The target was GrpE from Saccharopolyspora, a nucleotide exchange factor that helps the chaperone DnaK release ADP. The site ran from a helix across neighboring strands and loops, and was rich in charged side chains. The binder was a nanobody, numbered here sequentially along its chain, as is the target. All structures and binding effects described here were predicted by computation, not measured.

Target sequence, possibly only part of the protein: MDAPRSAAGELDQLRAERDEYLRALQRLKAEFSNYRKRMIRQQTQVVAEATEDLVRRLLPVLDALELGAQHVPDQLRPVLRQLQDTLAEEGLQRFEPIGADFDPTEQQAVADEPVVPLRPGSSRETVSSVLRPGYRLRGRLLRPALVRIRSRPRT

Starting nanobody: EVQLVESGGGLVQAGGSLRLSCAASGFTGSDPITTWYRQAPGKEREWVAAISRKGKTWYADSVKGRFTISRDNSKNTVYLQMNSLKPEDTAVYYCNVVIRVGGNLSREYWGQGTQVTVSS

Predicted structure:
């Protein structure tokens, strides 16, 4: 075995170890930052799903408030309006497609007497009344509008 | 009468950018949500992005990180900045609002659409 190394050789070895620890620390910091970003994204998604579920469960309550506001409008319309505005700021849209073309992707027609067009393309189905409003939350359909439709000539 | 007018569509190469505008006129209140949809030929209408009156934004997964929705309430205009465009973004883009009119009645309005075509 050689005599003990000089102080310069020991210093070089310590610098190499420091540099190795610094590289490991930088890599660990990057990995932790990426993990944190992923966890925040996952938490945001969980909150969004819970919000959607809660709002879906509130739709019957909104229906009941709307019905009640027809009977006691002075007392209940201001409350209903404030609740609607609060939910709308979170992305809830209420829609009633009266007079629009029937759209089965967002509307559900009630089972009335069938309407049969005289020839293809000679008529269109339009919404004649809305029995229950539809709702979207942040672009996602929560509940289709329940509608009556009628067939009208194209002219 | 409420009218929505989309503009800013056109033909662009993949990787390019376009900025769509939805200008609203003829209503007396602020709508709570303005929403962009798109529809490619032969496909169902697809939701793209939404913005609330107070500026909260939401995006479909297919456009997150590439599209940015914003609004200018002084001009009653909502913008959709589309970056890093791909051929699958080719569609007619529509804006949509729902406005409360009298009591509980709501009316839904759609623009006429603006064509976006992304060539490969």
């Amino acid at each position: 075995m050689d005599a003990p190394r000089s102080a310069a050789g020991e210093l070089d070895q310590l610098r190499a170890e420091r540099d190795e620890y610094l590289r490991a620390l930088q890599r660990l910091k990057a990995e932790f930052s990426n993990y944190r970003k992923r966890m925040i994204r996952q938490q945001t998604q969980v909150v969004a799903e819970a919000t959607e579920d809660l709002v879906r469960r509130l739709l019957p309550v909104l229906d009941a408030l709307e019905l009640g506001a027809q009977h006691v409008p002075d007392q209940l319309r201001p409350v209903l309006r404030q609740l609607q505005d609060t939910l709308a700021e979170e992305g809830l849209q209420r829609f009633e497609p009266i007079g629009a073309d029937f759209d089965p992707t967002e509307q559900q027609a009630v089972a009335d007497e069938p309407v049969v067009p005289l020839r293809p393309g000679s008529s269109r189905e339009t919404v004649s009344s809305v029995l229950r409003p539809g709702y979207r939350l942040r672009g996602r359909l929560l509940r289709p509008a329940l509608v009556r439709i009628r067939s009208r000539p194209r002219t | 009468e409420v009218q929505l007018v989309e503009s800013g569509g056109g033909l662009v190469q993949a990787g390019g950018s376009l900025r769509l505008s939805c200008a609203a006129s003829g209503f007396t209140g602020s709508d709570p949500i303005t929403t962009w949809y798109r529809q490619a030929p032969g496909k169902e209408r697809e939701w793209v992005a939404a913005i609330s009156r107070k500026g909260k934004t939401w995006y479909a997964d297919s456009v997150k990180g590439r599209f940015t929705i914003s609004r200018d309430n002084s001009k009653n205009t909502v913008y959709l900045q589309m970056n890093s465009l791909k051929p699958e973004d080719t569609a007619v883009y529509y804006c949509n609002v729902v406005i409360r009119v009298g009591g509980n009645l709501s009316r839904e309005y759609w623009g006429q659409g603006t064509q976006v075509t992304v060539s490969s």

At the start, the nanobody's CDR2 loop lay against the target's Glu89 and Glu90, while CDR3 spanned the helix near Arg81 and the strand near Gln93. Framework residues joined in, with Arg45 pairing with target acids and Trp47 resting on Arg138 and Gly139. Each candidate was made from the running best and compared with it. Changes always refer to the nanobody.

The first candidate, p.Asn96Phe, replaced a CDR3 residue that hydrogen-bonded to the target's Gln93. Predicted affinity decreased, and no reliable bound arrangement emerged. Phenylalanine is larger and lacks an amide, so it probably lost the bond and crowded its partner.

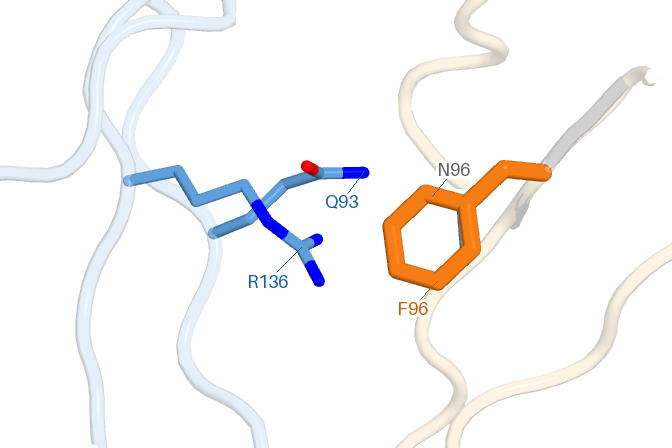
p.Asn96Phe overlaid on the earlier pose near target Gln93 and Arg136, with the old side chain gray, the new one orange and target residues blue. Each close-up shows one of several predicted models, with close polar atoms joined by dashes; the text goes by what most predictions agree on, which may be fewer bonds.

Next came p.Asn104Ile in CDR3, where the asparagine lay against the target's Leu80 and bonded through its backbone to Arg94. Predicted binding was essentially unchanged, so the change was not kept. Isoleucine touched target Arg77 and Leu80, its backbone bonded to Gln84 instead, and the binder's Trp58 reached Glu89. The contacts seemed to have shifted without net gain.

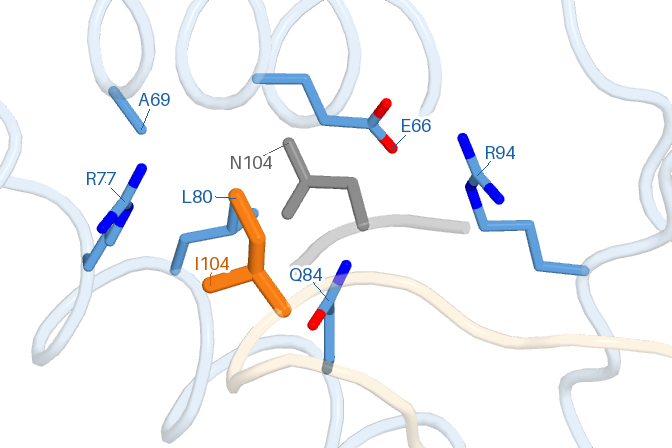
p.Asn104Ile with target Arg77, Leu80, Gln84 and Arg94.

One candidate combined p.Arg53His in CDR2 with p.Leu105Pro in CDR3. The arginine had only grazed the target's Glu89, and the leucine had brushed Arg94 and Glu96. The pair underperformed in silico and could not be placed with confidence. Removing positive charge near an acid or stiffening the loop with proline could each have been responsible.

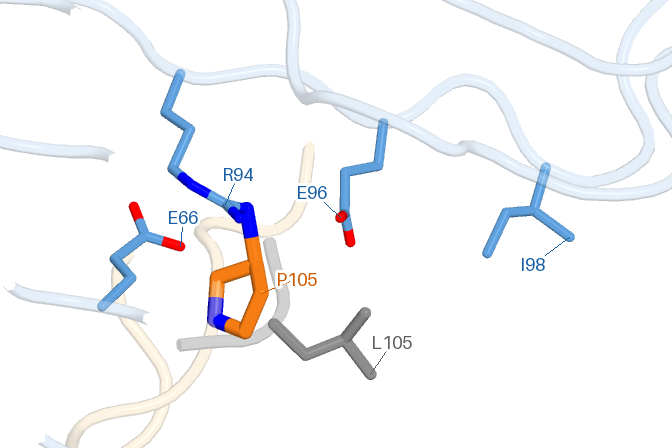
p.Leu105Pro near target Arg94 and Glu96.

The change p.Gly103Asp added a side chain at a CDR3 position that had no consistent contact with the target. It was predicted to boost binding and became the running best. The aspartate leaned on target Arg77 and formed salt bridges with Arg77 and Arg81. An acid facing this basic stretch of helix was the likely benefit, even though the binder's Arg45 now sat near the like-charged target Arg136.

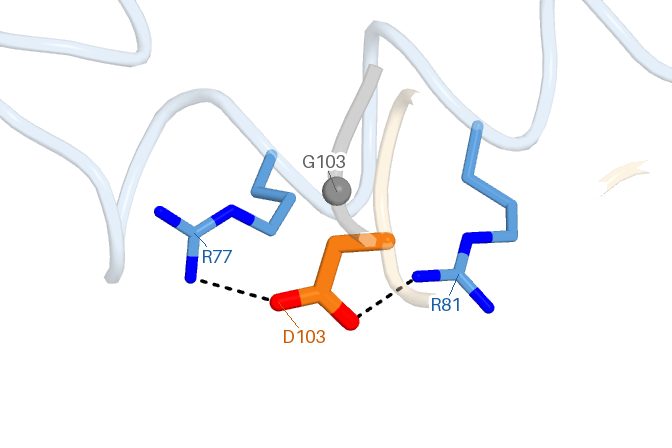
p.Gly103Asp with target Arg77 and Arg81.

In CDR2, p.Lys56Glu reversed the charge of a lysine that formed a salt bridge with the target's Glu90. Predicted affinity decreased sharply, and the complex had no dependable geometry. The bridge could no longer form, and an acid beside target Glu89 and Glu90 would probably have been repelled as well.

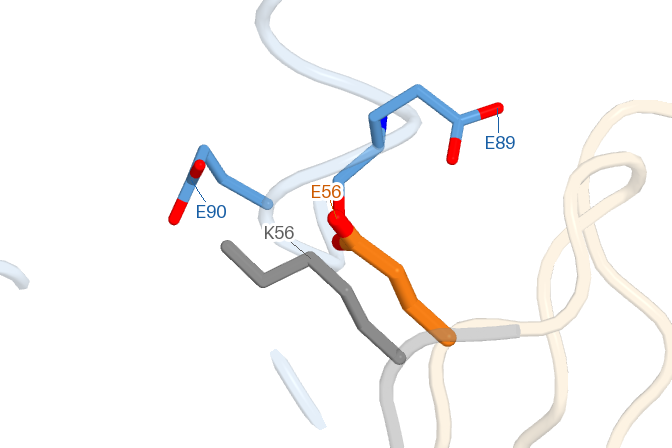
p.Lys56Glu near target Glu89 and Glu90.

With p.Val98Trp, a large ring replaced a CDR3 valine that rested on the target's Gln93. This was a poorer predicted binder, whose position on the target was uncertain. The space against the strand may have suited only a compact side chain.

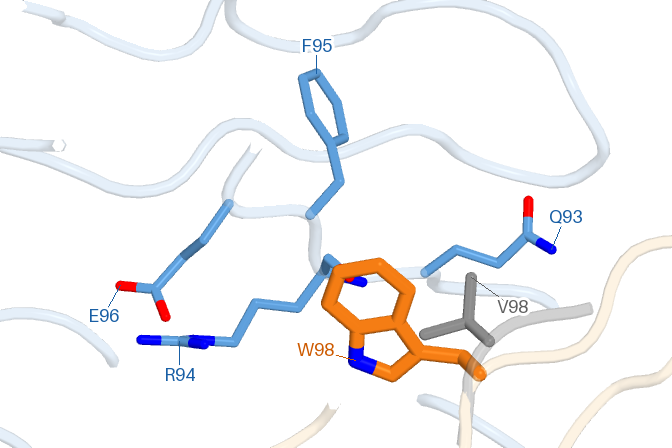
p.Val98Trp beside target Gln93, Arg94, Phe95 and Glu96.

The candidate p.Gly55His altered a CDR2 glycine that made no lasting target contact. It was computed to be strongly unfavorable and gave no trustworthy pose. Contacts did not explain this. Glycine can adopt backbone angles that other residues resist, so it may have shaped the turn that presented its neighbors to the target.

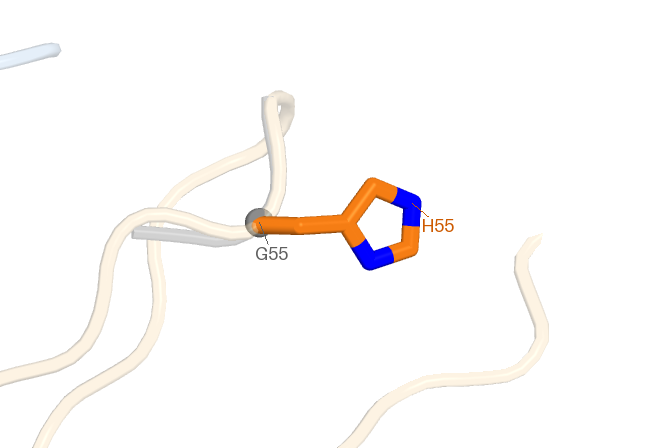
p.Gly55His, with no target residue close enough to be drawn.

Over in CDR1, p.Ile33Phe changed an isoleucine that sat against the target's Ala88 and Gly91. The change was predicted to diminish binding. Phenylalanine kept Gly91 and reached Gln93 but lost Ala88, while the binder's Arg45 moved away from target Arg136. Giving up Ala88 may have mattered, though the contacts offered no firm explanation.

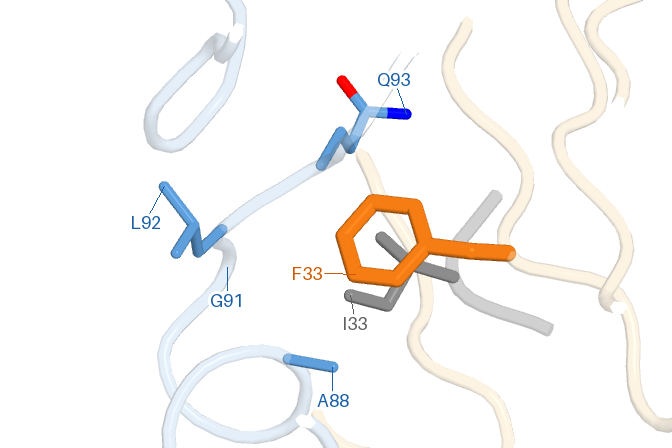
p.Ile33Phe with target Ala88, Gly91, Leu92 and Gln93.

Near the end of CDR3, p.Glu108Trp removed the acid that paired with the target's Arg136. The candidate underperformed badly in silico, leaving its binding mode unresolved. Tryptophan can stack on arginine, but here it apparently could not substitute for a salt bridge.

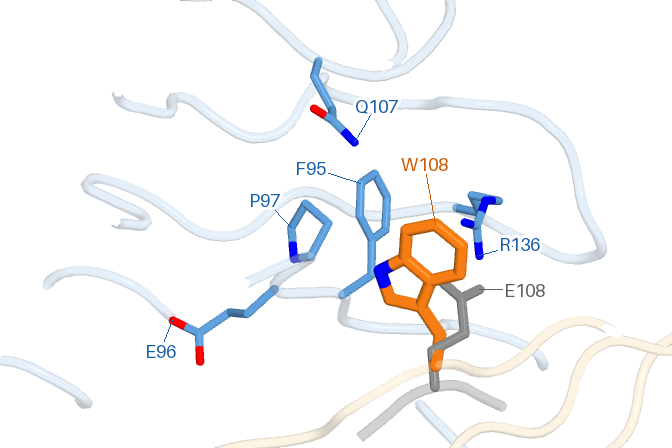
p.Glu108Trp near target Phe95 and Arg136.

Then p.Arg100Ser shortened a CDR3 arginine that formed a salt bridge with the target's Asp85 and lay against Arg81, despite their matching charges. Predicted affinity decreased steeply, and no convincing complex was found. The bridge and the long side chain's packing probably outweighed any repulsion. A nearby like charge was therefore not enough to mark a residue as dispensable.

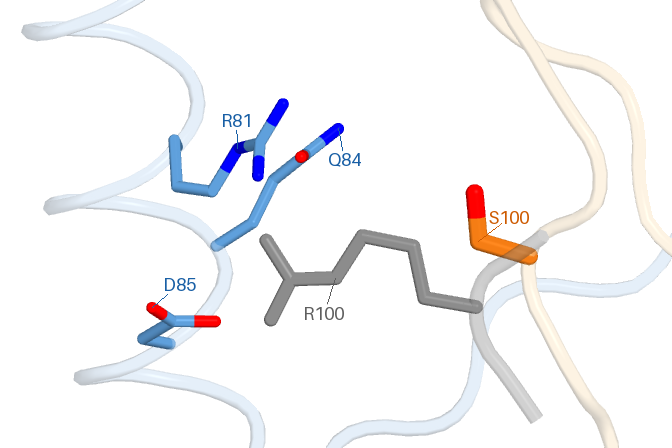
p.Arg100Ser overlaid on the earlier pose, with target Arg81, Gln84 and Asp85.

Both p.Arg53Leu and p.Gly55Ser went into the next candidate's CDR2. The arginine had made slight contact with target Glu89, and the glycine had no steady partner. Together they made a much poorer predicted binder with no settled pose. The result fitted the idea that the turn needed glycine, but the lost arginine could also have contributed.

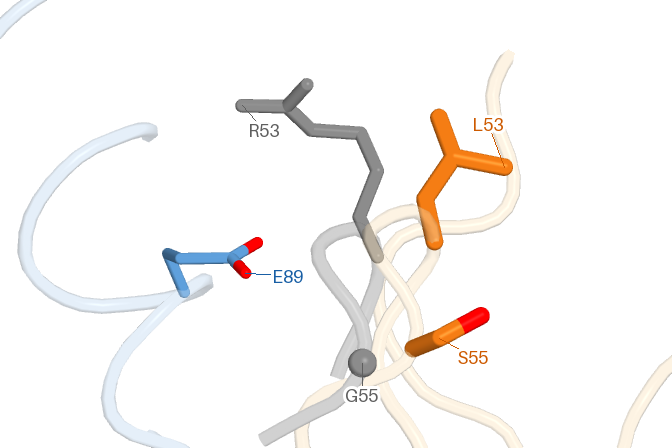
p.Arg53Leu and p.Gly55Ser near target Glu89.

The change p.Asn96Arg returned to the asparagine bonded to target Gln93. It was predicted to diminish binding greatly, and the nanobody again could not be positioned reliably. Arginine can donate hydrogen bonds, but it is long and would have brought positive charge toward target Arg136. Taken with the phenylalanine result, this suggested a need for a small, neutral, polar residue.

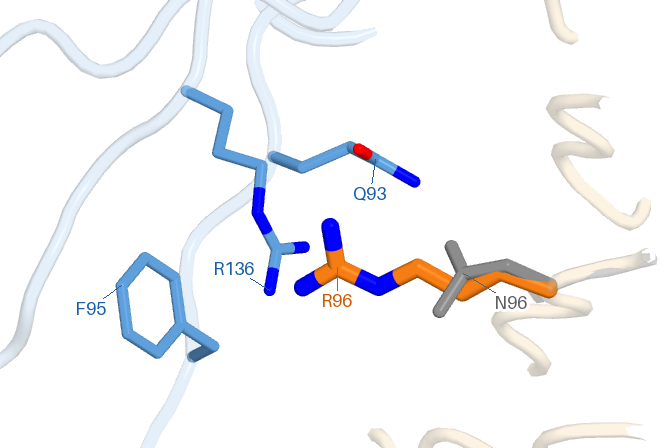
p.Asn96Arg overlaid on the earlier pose, with target Gln93, Phe95 and Arg136.

In p.Ser52Thr, a methyl group was added to a CDR2 serine that touched and hydrogen-bonded to the target's Glu89. This candidate outperformed the running best in silico and replaced it, carrying Asp103 along. Threonine made the same contacts, so they did not account for the gain. Its branched side chain may have steadied the hydroxyl or filled a little space.

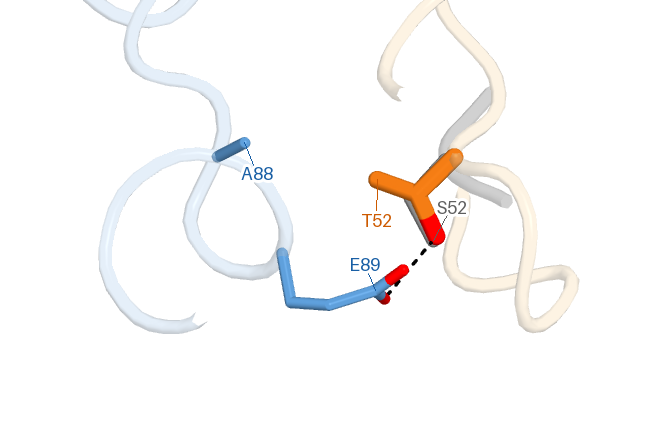
p.Ser52Thr with target Ala88 and Glu89.

The adjacent CDR3 changes p.Leu105Gly and p.Ser106Thr were made together. In the running best, both old residues only skimmed the target's Arg94 and Glu96. Predicted affinity increased, and both changes were carried forward. Gly105 stayed peripheral, but Thr106 hydrogen-bonded to Arg94, including its backbone. The binder's Tyr37 also gained a bond to target Gln93, and its Trp58 and Asn104 bonded to the backbones of Glu89 and Arg77, respectively, though its Ile33 eased away from Ala88. The loop may have settled more snugly, but neither change could be credited alone.

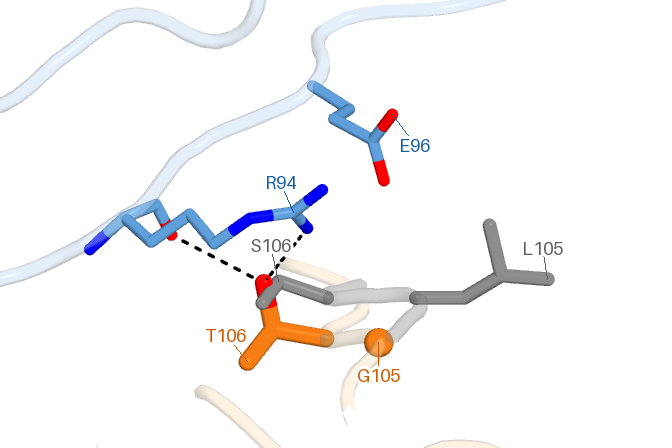
p.Leu105Gly and p.Ser106Thr with target Arg94 and Glu96.

Another candidate paired p.Trp58Phe in CDR2 with p.Glu108Asp in CDR3. The tryptophan bonded to the backbone of target Glu89 and lay across Glu90 and Arg138, while the glutamate paired with Arg136. The combination was computed to be unfavorable. Phenylalanine still rested on Glu90 and Arg138 and added Gly91, but it had no ring nitrogen to donate a hydrogen bond. The shorter aspartate lost Arg136 and merely grazed target Glu96. Either loss could have explained the decline.

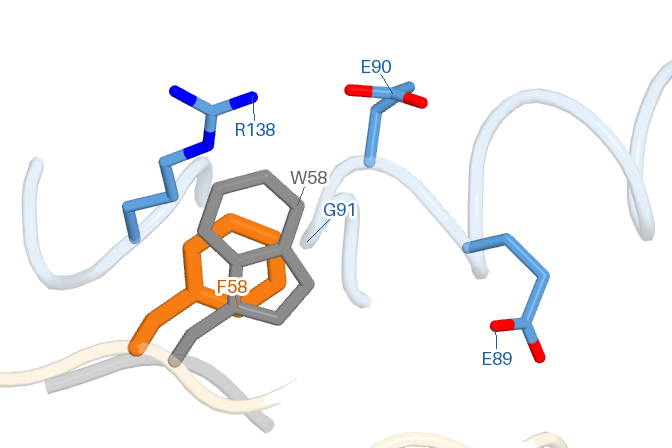
p.Trp58Phe with target Glu89, Glu90, Gly91 and Arg138.

With p.Lys56Tyr, an uncharged ring took the place of the lysine paired with target Glu90. This was a far poorer predicted binder, without a credible bound pose. Since a neutral residue and an acid had both fared badly here, the positive charge itself probably mattered.

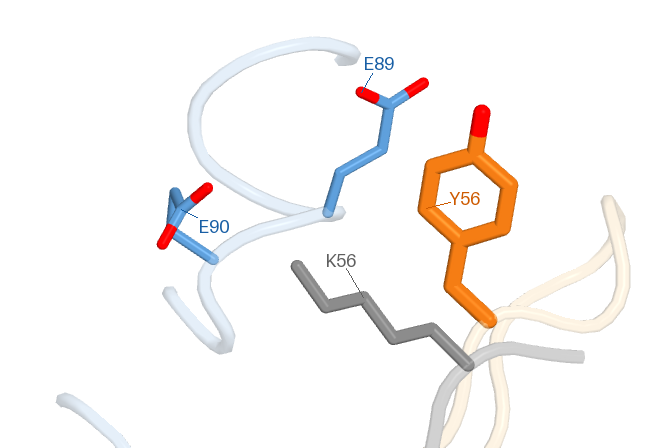
p.Lys56Tyr near target Glu89 and Glu90.

The change p.Ile33Trp enlarged the CDR1 isoleucine, which by then only brushed target Ala88. Predicted affinity stayed about level, and the running best stood. Tryptophan covered target Ala88, Gly91, Leu92 and Gln93, while the binder's Lys56 and Thr106 gained hydrogen bonds to Glu89 and Glu96, respectively. However, the binder's Tyr37 lost its bond to Gln93 and its Thr52 packed less closely on Glu89. Gains and losses seemed to cancel, and as with phenylalanine, extra bulk brought no advantage.

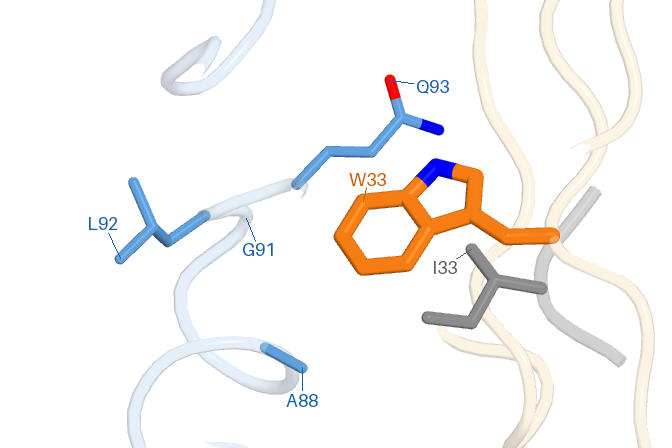
p.Ile33Trp with target Ala88, Gly91, Leu92 and Gln93.

The candidate p.Glu108Ser put a small, neutral residue in place of the glutamate bridging to target Arg136. It was computed to be highly unfavorable. Serine found no stable partner, the binder's Thr106 lost its bonds to target Arg94, and its Asn104 lost a backbone bond to Gln84. The salt bridge probably anchored much of CDR3. Every replacement tried here lacked either glutamate's charge or its reach.

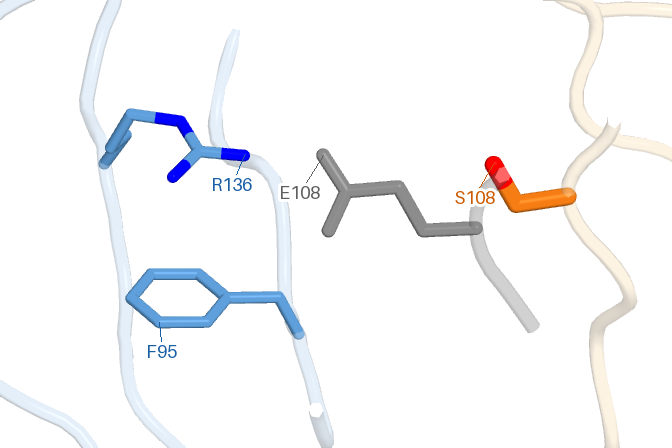
p.Glu108Ser near target Phe95 and Arg136.

The best design overall carried p.Ser52Thr, p.Gly103Asp, p.Leu105Gly and p.Ser106Thr. It was a far better predicted binder than the starting nanobody, although confidence in its modelled interface was only moderate.

Final nanobody: EVQLVESGGGLVQAGGSLRLSCAASGFTGSDPITTWYRQAPGKEREWVAAITRKGKTWYADSVKGRFTISRDNSKNTVYLQMNSLKPEDTAVYYCNVVIRVGDNGTREYWGQGTQVTVSS

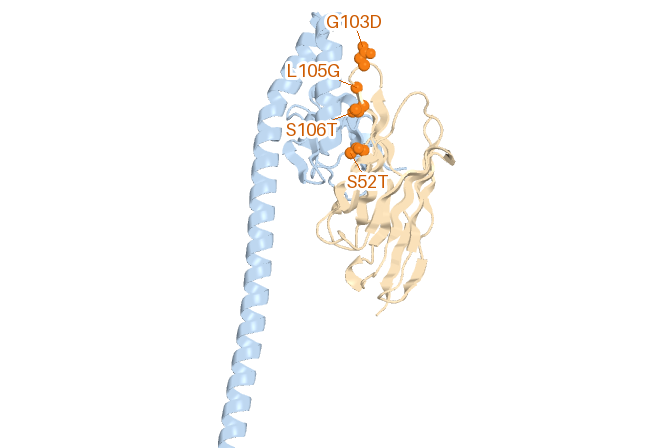
The whole final complex, with the target pale blue, the binder pale orange and the side chains that differ from the start as orange spheres.

For this target, the predictions favored matching each charged patch with an opposite charge of sufficient reach. That meant the binder's Lys56 at target Glu90, Arg100 at Asp85, Glu108 at Arg136 and Asp103 at Arg77, whose bridge persisted in the final design while that to Arg81 did not. The binder's framework Arg45 and Trp47, never varied, met target Glu106 and Arg138, respectively.

Between the charges, the predictions favored compact residues in the binder: threonine at 52 against target Glu89, asparagine at 96 and valine at 98 against Gln93, and the Gly105 and Thr106 pair beside Arg94. They also favored leaving glycine at 55 and, less certainly, tryptophan at 58 and arginine at 53. Larger rings at 33 and isoleucine at 104 offered no gain. The changes to avoid, by these predictions, were those that broke an existing salt bridge, put bulk at binder positions 96 or 98, or replaced the glycine in the CDR2 turn.